The target was an RNA-binding S4 domain-containing protein from Actinomycetes, or possibly a single domain of it.

Its sequence was: MSADETLEVPIRDESIRLGQLLKLAGVVENGALAREVIEAGAVNVGGEVENRRGRQVAPGETVLFDGEEFGLPTVELTPVQE

The site combined an N-terminal strand, a helix end with the loop after it, and a stretch near the C-terminus, presenting a mixture of acidic and hydrophobic side chains.

The binder was a nanobody that began as: EVQLVESGGGLVQPGGSLRLSCAASGRTFSINDMAWYRQAPGKGRELVAGIASNGVKLYADSVKGRFTISRDNAKNTLYLQMNSLRPEDTAVYYCAASTRGGSWYRLKNENYFDYWGQGTLVTVSS

In silico complex, binder last:
Amino acid sequence: MSADETLEVPIRDESIRLGQLLKLAGVVENGALAREVIEAGAVNVGGEVENRRGRQVAPGETVLFDGEEFGLPTVELTPVQE
Amino acid sequence: EVQLVESGGGLVQPGGSLRLSCAASGRTFSINDMAWYRQAPGKGRELVAGIASNGVKLYADSVKGRFTISRDNAKNTLYLQMNSLRPEDTAVYYCAASTRGGSWYRLKNENYFDYWGQGTLVTVSS
């Protein structure tokens, strides 16, 4: 696996819901698409496929979104505490 | 109009650190996104790191884990902390600013940026 881009996403809380992370980073347009890509198995957290849009992601965890089947870039995301 | 002035460049040994600053002046309220680019001798200008107005940061693979971009909106100043410097980091470093808002992918497009500084030279050599 390799990402096309790597992003650091600022969050205010100790963690962020996976679906919100994807939207905040601008890798998906809306919540419906966020749910769709997560349920399709296109999102990995810590190297494991994650199917729950409500999975809390903390700073130091790495999220990989494989956007290829959706016509979107493959992106690595890391939340960082503000 | 906006003016950007970089500072902090210099000569440093491999493994060393430098902190670049970019002071913005003029109509700074119009600035949305900012970035650092660099140009090594004989090469094209490339993105080093960018920061969008919503705080999302993008780093080139070659500097990930070693460089940190940050921005102080109150001082209208962009920073680049460069650690673990390598000879291949030798380049003129440019500060860039855009008046347009957009998605992070625009940070890699040089034509997205409306304002550029004149550059500060960083040399990493024994």
């Amino acid at each position: 696996m390799s990402a096309d881009e790597t992003l650091e996403v600022p969050i205010r809380d100790e963690s962020i819901r996976l679906g919100q992370l994807l939207k905040l980073a601008g890798v998906v347009e809306n919540g419906a698409l966020a749910r769709e890509v997560i349920e399709a198995g296109a999102v990995n957290v810590g190297g494991e496929v994650e199917n729950r849009r409500g999975r809390q992601v903390a700073p130091g965890e790495t999220v990989l979104f494989d956007g290829e089947e959706f016509g979107l870039p493959t992106v690595e995301l890391t939340p960082v505490q503000e | 109009e906006v003016q950007l002035v970089e500072s902090g460049g210099g000569l440093v040994q491999p493994g060393g650190s430098l902190r670049l600053s970019c002071a913005a002046s003029g109509r700074t309220f119009s600035i949305n996104d900012m970035a650092w680019y660099r140009q090594a001798p004989g090469k094209g200008r490339e993105l080093v790191a960018g920061i969008a107005s919503n705080g999302v940061k993008l780093y080139a693979d070659s500097v990930k884990g070693r460089f940190t971009i940050s921005r102080d909106n109150a001082k209208n100043t962009l920073y680049l902390q460069m650690n673990s410097l390598r000879p291949e980091d030798t380049a003129v470093y440019y500060c860039a600013a855009s008046t347009r808002g957009g998605s992070w992918y625009r940070l890699k497009n040089e034509n997205y940026f409306d304002y550029w500084g004149q550059g500060t030279l960083v040399t990493v050599s024994s």

Residues were numbered sequentially along each chain, not by an antibody scheme. All the structures and binding outcomes here came from computation, and none was measured.

In the starting model, the binder's CDR2 lay along the target's N-terminal strand, against L7 and its neighbours. From CDR3, W104 nestled among the target's E5, L7, P73 and V75, while framework K64 formed a salt bridge with the target's E76.

## Variant 1: F29S

We begin in CDR1 with F29S, which was predicted to be harmless. Neither phenylalanine nor serine had a lasting contact with the target. The binder's W104 lost its contact with the target's E5 and its hydrogen bond to the A25 backbone, at no evident cost. The starting design remained our baseline, meaning the best design so far.

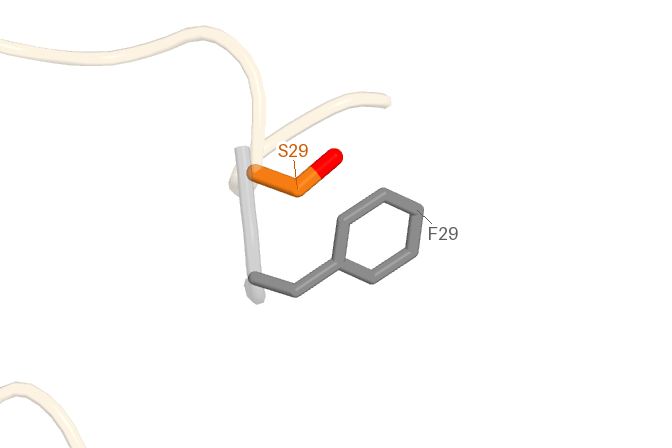
F29S is shown with the old side chain gray and the new one orange; target residues, blue in close-ups, were too distant to draw. Here and below, any dashes link polar atoms that lie close in one sampled model; a bond that most other predictions lack is treated as absent in the text.

## Variant 2: N54Y

The variant with N54Y, in CDR2, was predicted to bind more weakly. Asparagine had only grazed the target's P10 and L24, yet with tyrosine the complex could not be modelled reliably. Perhaps this edge of the site had little room for a large ring.

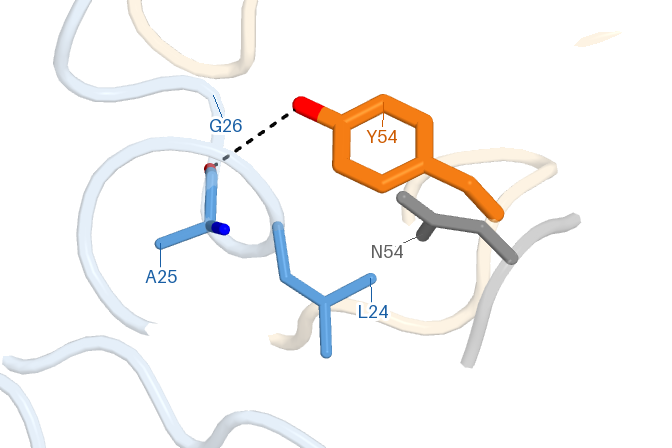
N54Y is shown beside the target's L24, A25 and G26.

## Variant 3: N54K

At the same position, N54K was inferior by the score. The light touch on the target's P10 and L24 again gave way to an uncertain binding arrangement. Lysine and tyrosine differ chemically but are both longer than asparagine, which suggested a preference for a short side chain.

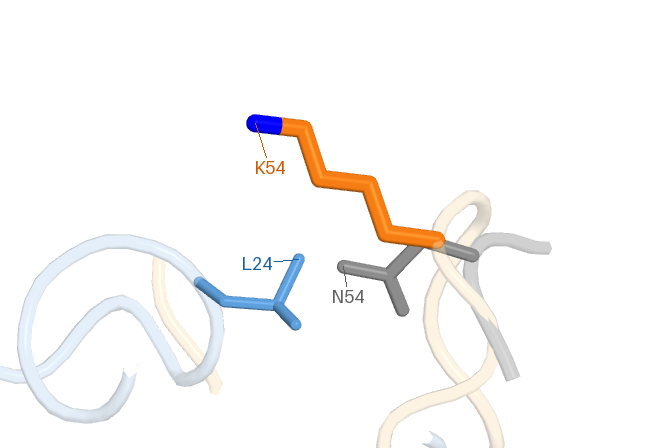
N54K is shown beside the target's L24.

## Variant 4: V56T

Further along CDR2, V56T was predicted to destabilize the complex. Valine had rested against the target's L7, whereas the threonine variant found no dependable placement. Threonine keeps roughly the same shape but trades a methyl for a hydroxyl, so the likely problem was polarity in a greasy spot.

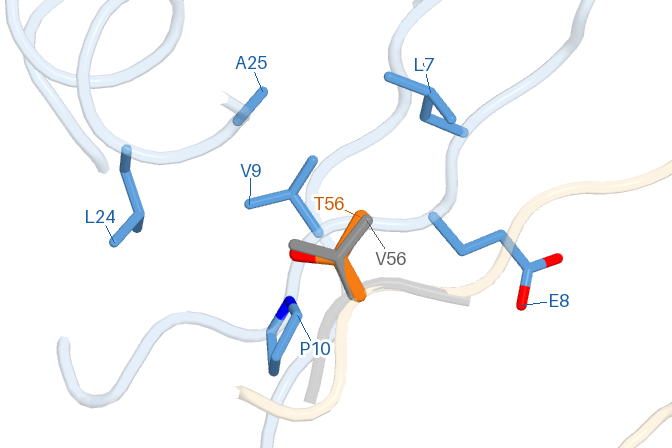
V56T is shown with the target's L7 to P10, L24 and A25.

## Variant 5: V56H

With V56H, the nanobody was predicted to bind far more weakly. No trustworthy arrangement emerged to replace valine's contact with the target's L7. Histidine is both more polar and bulkier, and may have added crowding to the chemical mismatch.

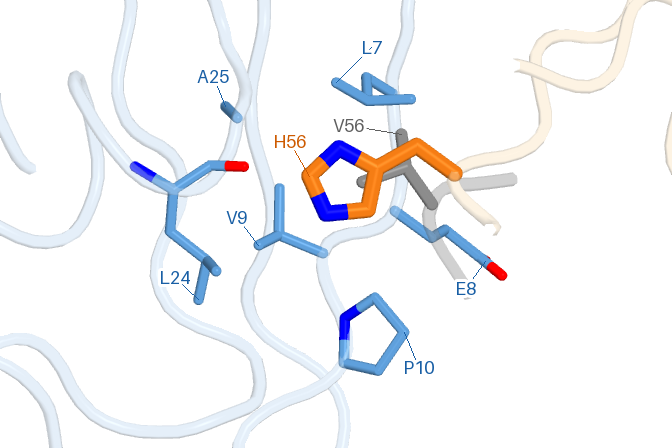
V56H is shown among the target's L7 to P10, L24 and A25.

## Variant 6: K108Y

Over in CDR3, K108Y was predicted to be harmful. Lysine had lain against the target's E5 and formed a salt bridge with it. The tyrosine variant's structure was too uncertain to read, and because charge and shape changed together, the loss could not be assigned to either.

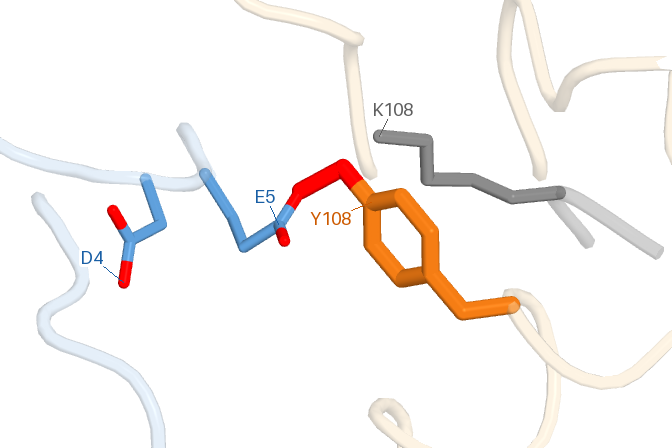
K108Y is shown beside the target's D4 and E5.

## Variant 7: R106E

R106E, also in CDR3, was predicted to be helpful and entered the baseline. Neither arginine nor glutamate engaged the target consistently, and the only contact change was the loss of the hydrogen bond from the binder's W104 to the target's A25 backbone. The contacts did not explain why this charge reversal helped.

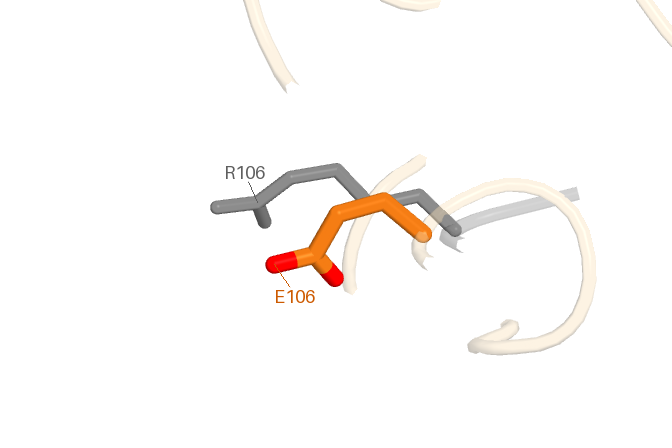
R106E is shown with no target residue near enough to draw.

## Variant 8: K57P

Back in CDR2, K57P was predicted to destabilize the complex severely. K57 had shared a main-chain hydrogen bond with the target's E8, and with proline the binder could not be placed with confidence. Proline lacks an amide hydrogen and restricts backbone shape, so it probably disrupted this strand-like pairing.

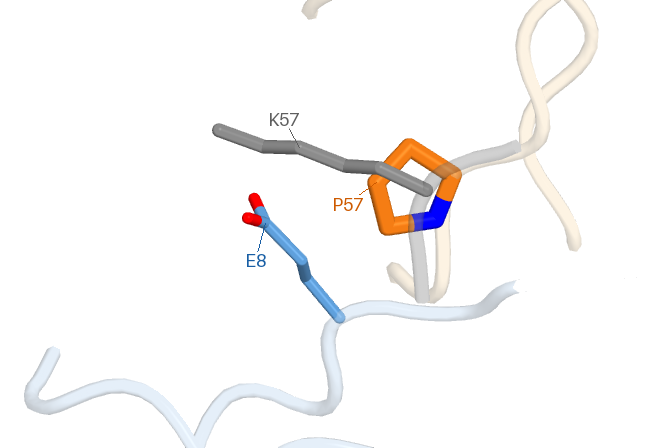
K57P is shown beside the target's E8.

## Variant 9: S103L

The CDR3 variant S103L was predicted to bind far more tightly and became the baseline. Serine had made no persistent contact, but leucine reached the target's G26 and E29. Glycine leaves its backbone accessible and glutamate has a hydrocarbon stem, both plausible resting places for leucine.

Elsewhere, the binder's V56 gained contact with the target's A25, and the binder's Y59 and D61 formed main-chain hydrogen bonds with the target's T6 and D4, respectively. This longer backbone pairing may have supplied part of the gain.

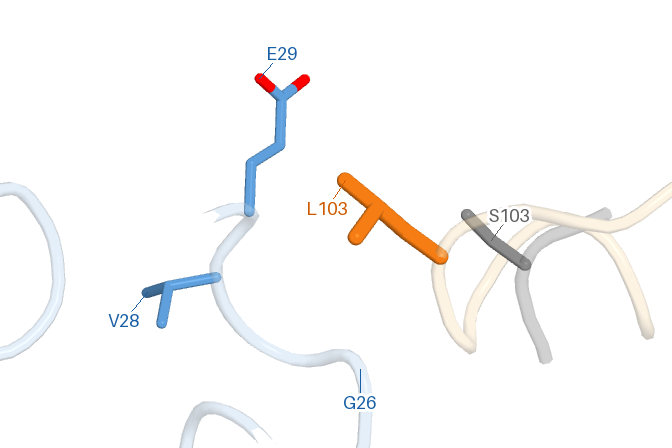
S103L is shown with the target's G26, V28 and E29.

## Variant 10: V56I

V56I, in CDR2, was far inferior by the score. Valine had by now been touching the target's L7, V9 and A25, but isoleucine kept only A25. The binder also lost hydrogen bonds from N54 and K64 to the target's L24 and T6, and its L103 left the target's G26, although its W104 gained a hydrogen bond to that glycine's backbone. One extra carbon apparently sufficed to unseat a close fit.

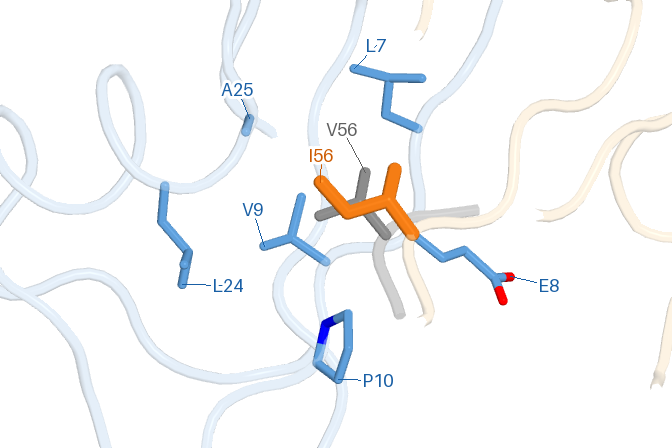
V56I is shown with the target's L7 to P10, L24 and A25.

## Variant 11: A52F

A52F, another CDR2 replacement, was predicted to stabilize the complex and was carried forward. Alanine had no regular contact, and phenylalanine merely brushed the target's L7. Meanwhile, the binder's W104 gained packing against the target's E5 and T74 and gave up packing against G26. The new ring may have acted indirectly, by shaping the neighbouring binder surface.

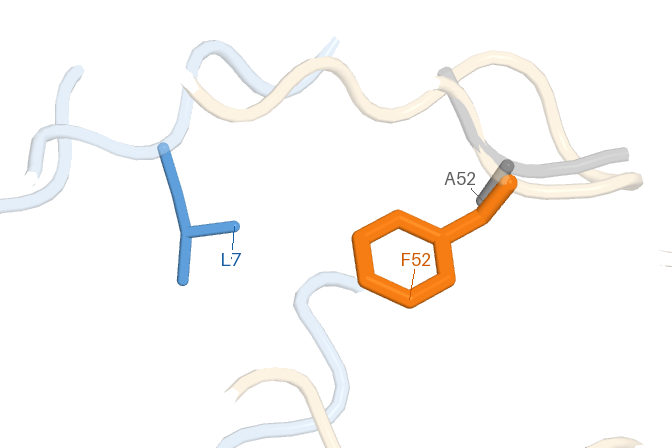
A52F is shown beside the target's L7.

## Variant 12: W104P

In CDR3, W104P was predicted to be very harmful. Tryptophan had spanned the target's E5, L7, V27 and P73 to V75, with a main-chain hydrogen bond to G26. Proline touched only L7 and G26 and lacked that bond, while the binder's V56 and L103 lost the target's A25 and E29, respectively. Such a small ring presumably could not bridge the separate parts of the site.

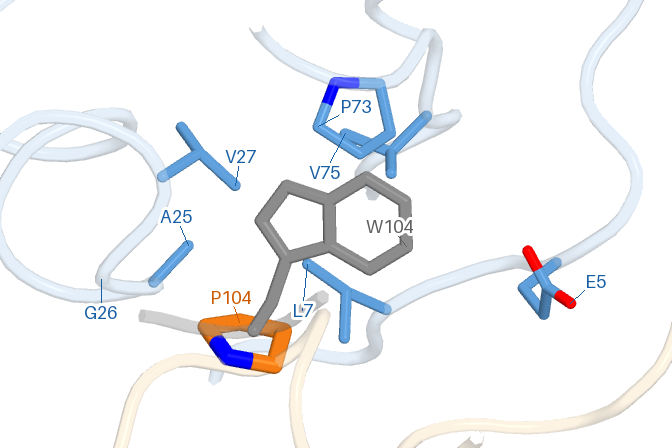
W104P is shown among the target's E5, L7, A25 to V27, P73 and V75.

## Variant 13: F52L

With F52L in CDR2, the nanobody was predicted to bind much more weakly. Leucine lost the ring's faint contact with the target's L7, and the binder's V56, L103 and W104 parted from the target's A25, E29 and E5, respectively. These scattered losses suggested a supporting role for phenylalanine that hydrophobicity alone could not fill.

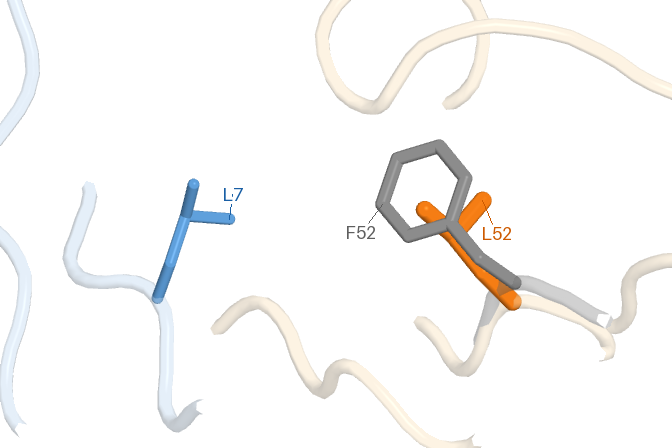
F52L is shown near the target's L7.

## Variant 14: F52P

F52P was inferior to the baseline by the score. Proline likewise failed to hold the touch on L7. The binder's V56 also lost that target residue, and its L103 lost the target's G26 and E29. A new hydrogen bond from the binder's N54 to the target's A25 backbone apparently did not compensate.

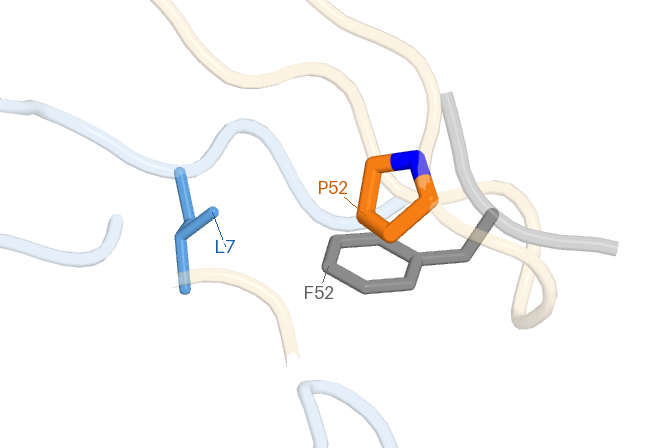
F52P is shown with the target's L7.

## Variant 15: K108L

Returning to CDR3, we come to K108L, which was superior by the score and joined the baseline. Leucine stayed against the target's E5 without the salt bridge, and the binder's W104 traded packing on the target's T74 for G26. The charge was therefore dispensable in this design. Exposed salt bridges often contribute little because water competes for both partners, and tyrosine's earlier result may have reflected its shape, though it was tried on a different baseline.

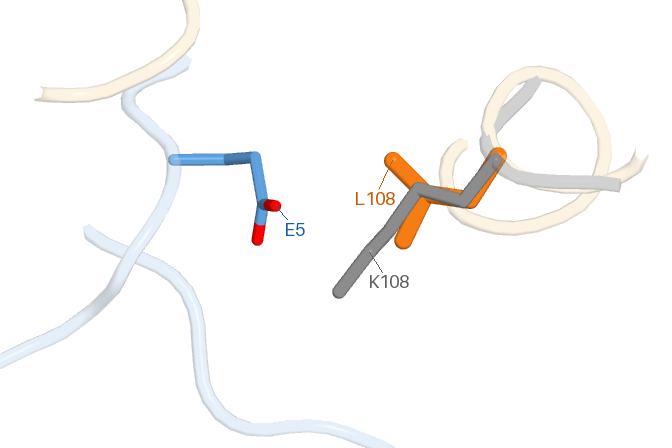
K108L is shown beside the target's E5.

## Variant 16: F29S

Tried on this baseline, F29S left predicted binding essentially unchanged and was not kept. Once more, neither side chain held a contact with the target, consistent with this CDR1 position lying outside the interface.

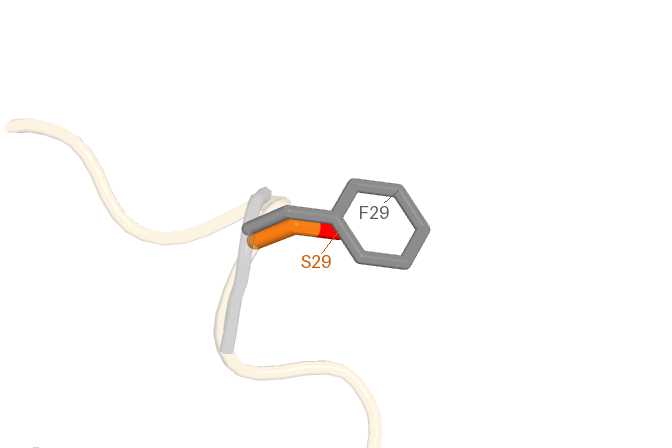
F29S is shown with no target residue within drawing distance.

## Variant 17: W104R

The CDR3 replacement W104R was predicted to destabilize the complex greatly. Arginine preserved the main-chain hydrogen bond with the target's G26 but lost all of tryptophan's packing against E5, L7, G26, V27, P73 and V75. That pointed to the broad aromatic surface as the main contribution, something a flexible, charged chain could not supply.

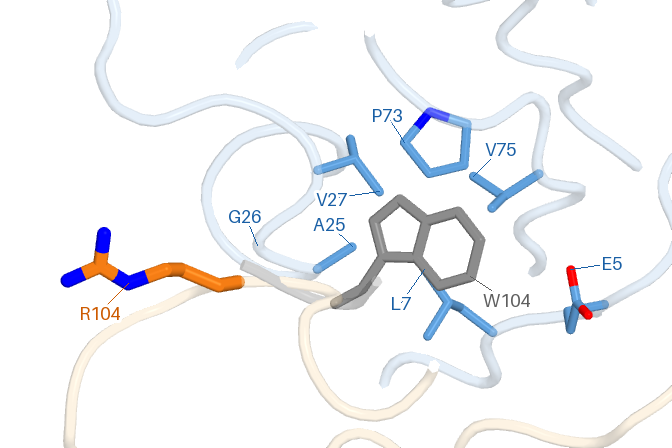
W104R is shown among the target's E5, L7, A25 to V27, P73 and V75.

## What the predictions favored

The best design carried A52F+S103L+R106E+K108L and was predicted to bind far more tightly than the start, with a confidently modelled interface.

Its sequence was: EVQLVESGGGLVQPGGSLRLSCAASGRTFSINDMAWYRQAPGKGRELVAGIFSNGVKLYADSVKGRFTISRDNAKNTLYLQMNSLRPEDTAVYYCAASTRGGLWYELLNENYFDYWGQGTLVTVSS

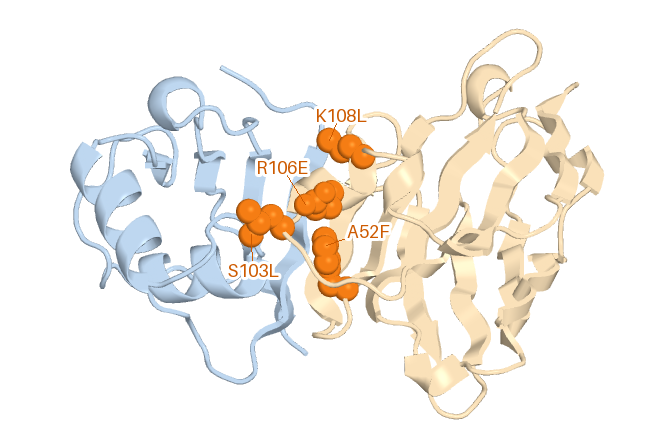
The whole final complex is shown with the target pale blue, the binder pale orange and the changed side chains as orange spheres.

So what did this target want? The predictions favored a binder that paired backbones with the N-terminal strand, joining its K57, Y59 and D61 to the target's E8, T6 and D4. Alongside, the binder's L58 covered the target's E5 and L7, and its K64 reached T6 and E76, though neither position was varied. Binder position 56 did best with the small, nonpolar valine, 54 with the short asparagine, and 52 with an aromatic ring.

In CDR3, the predictions favored tryptophan at 104 to span the hydrophobic patch, leucine at 103 against the target's G26 and E29, and leucine at 108 against its E5. Glutamate at 106 helped for reasons the contacts did not reveal. The choices to avoid in the binder were long side chains at 54, added bulk or polarity at 56, proline at 57, tyrosine at 108, and giving up the aromatic ring at 52 or 104. For all the site's acidity, the predictions mostly favored backbone pairing and closely fitted nonpolar side chains.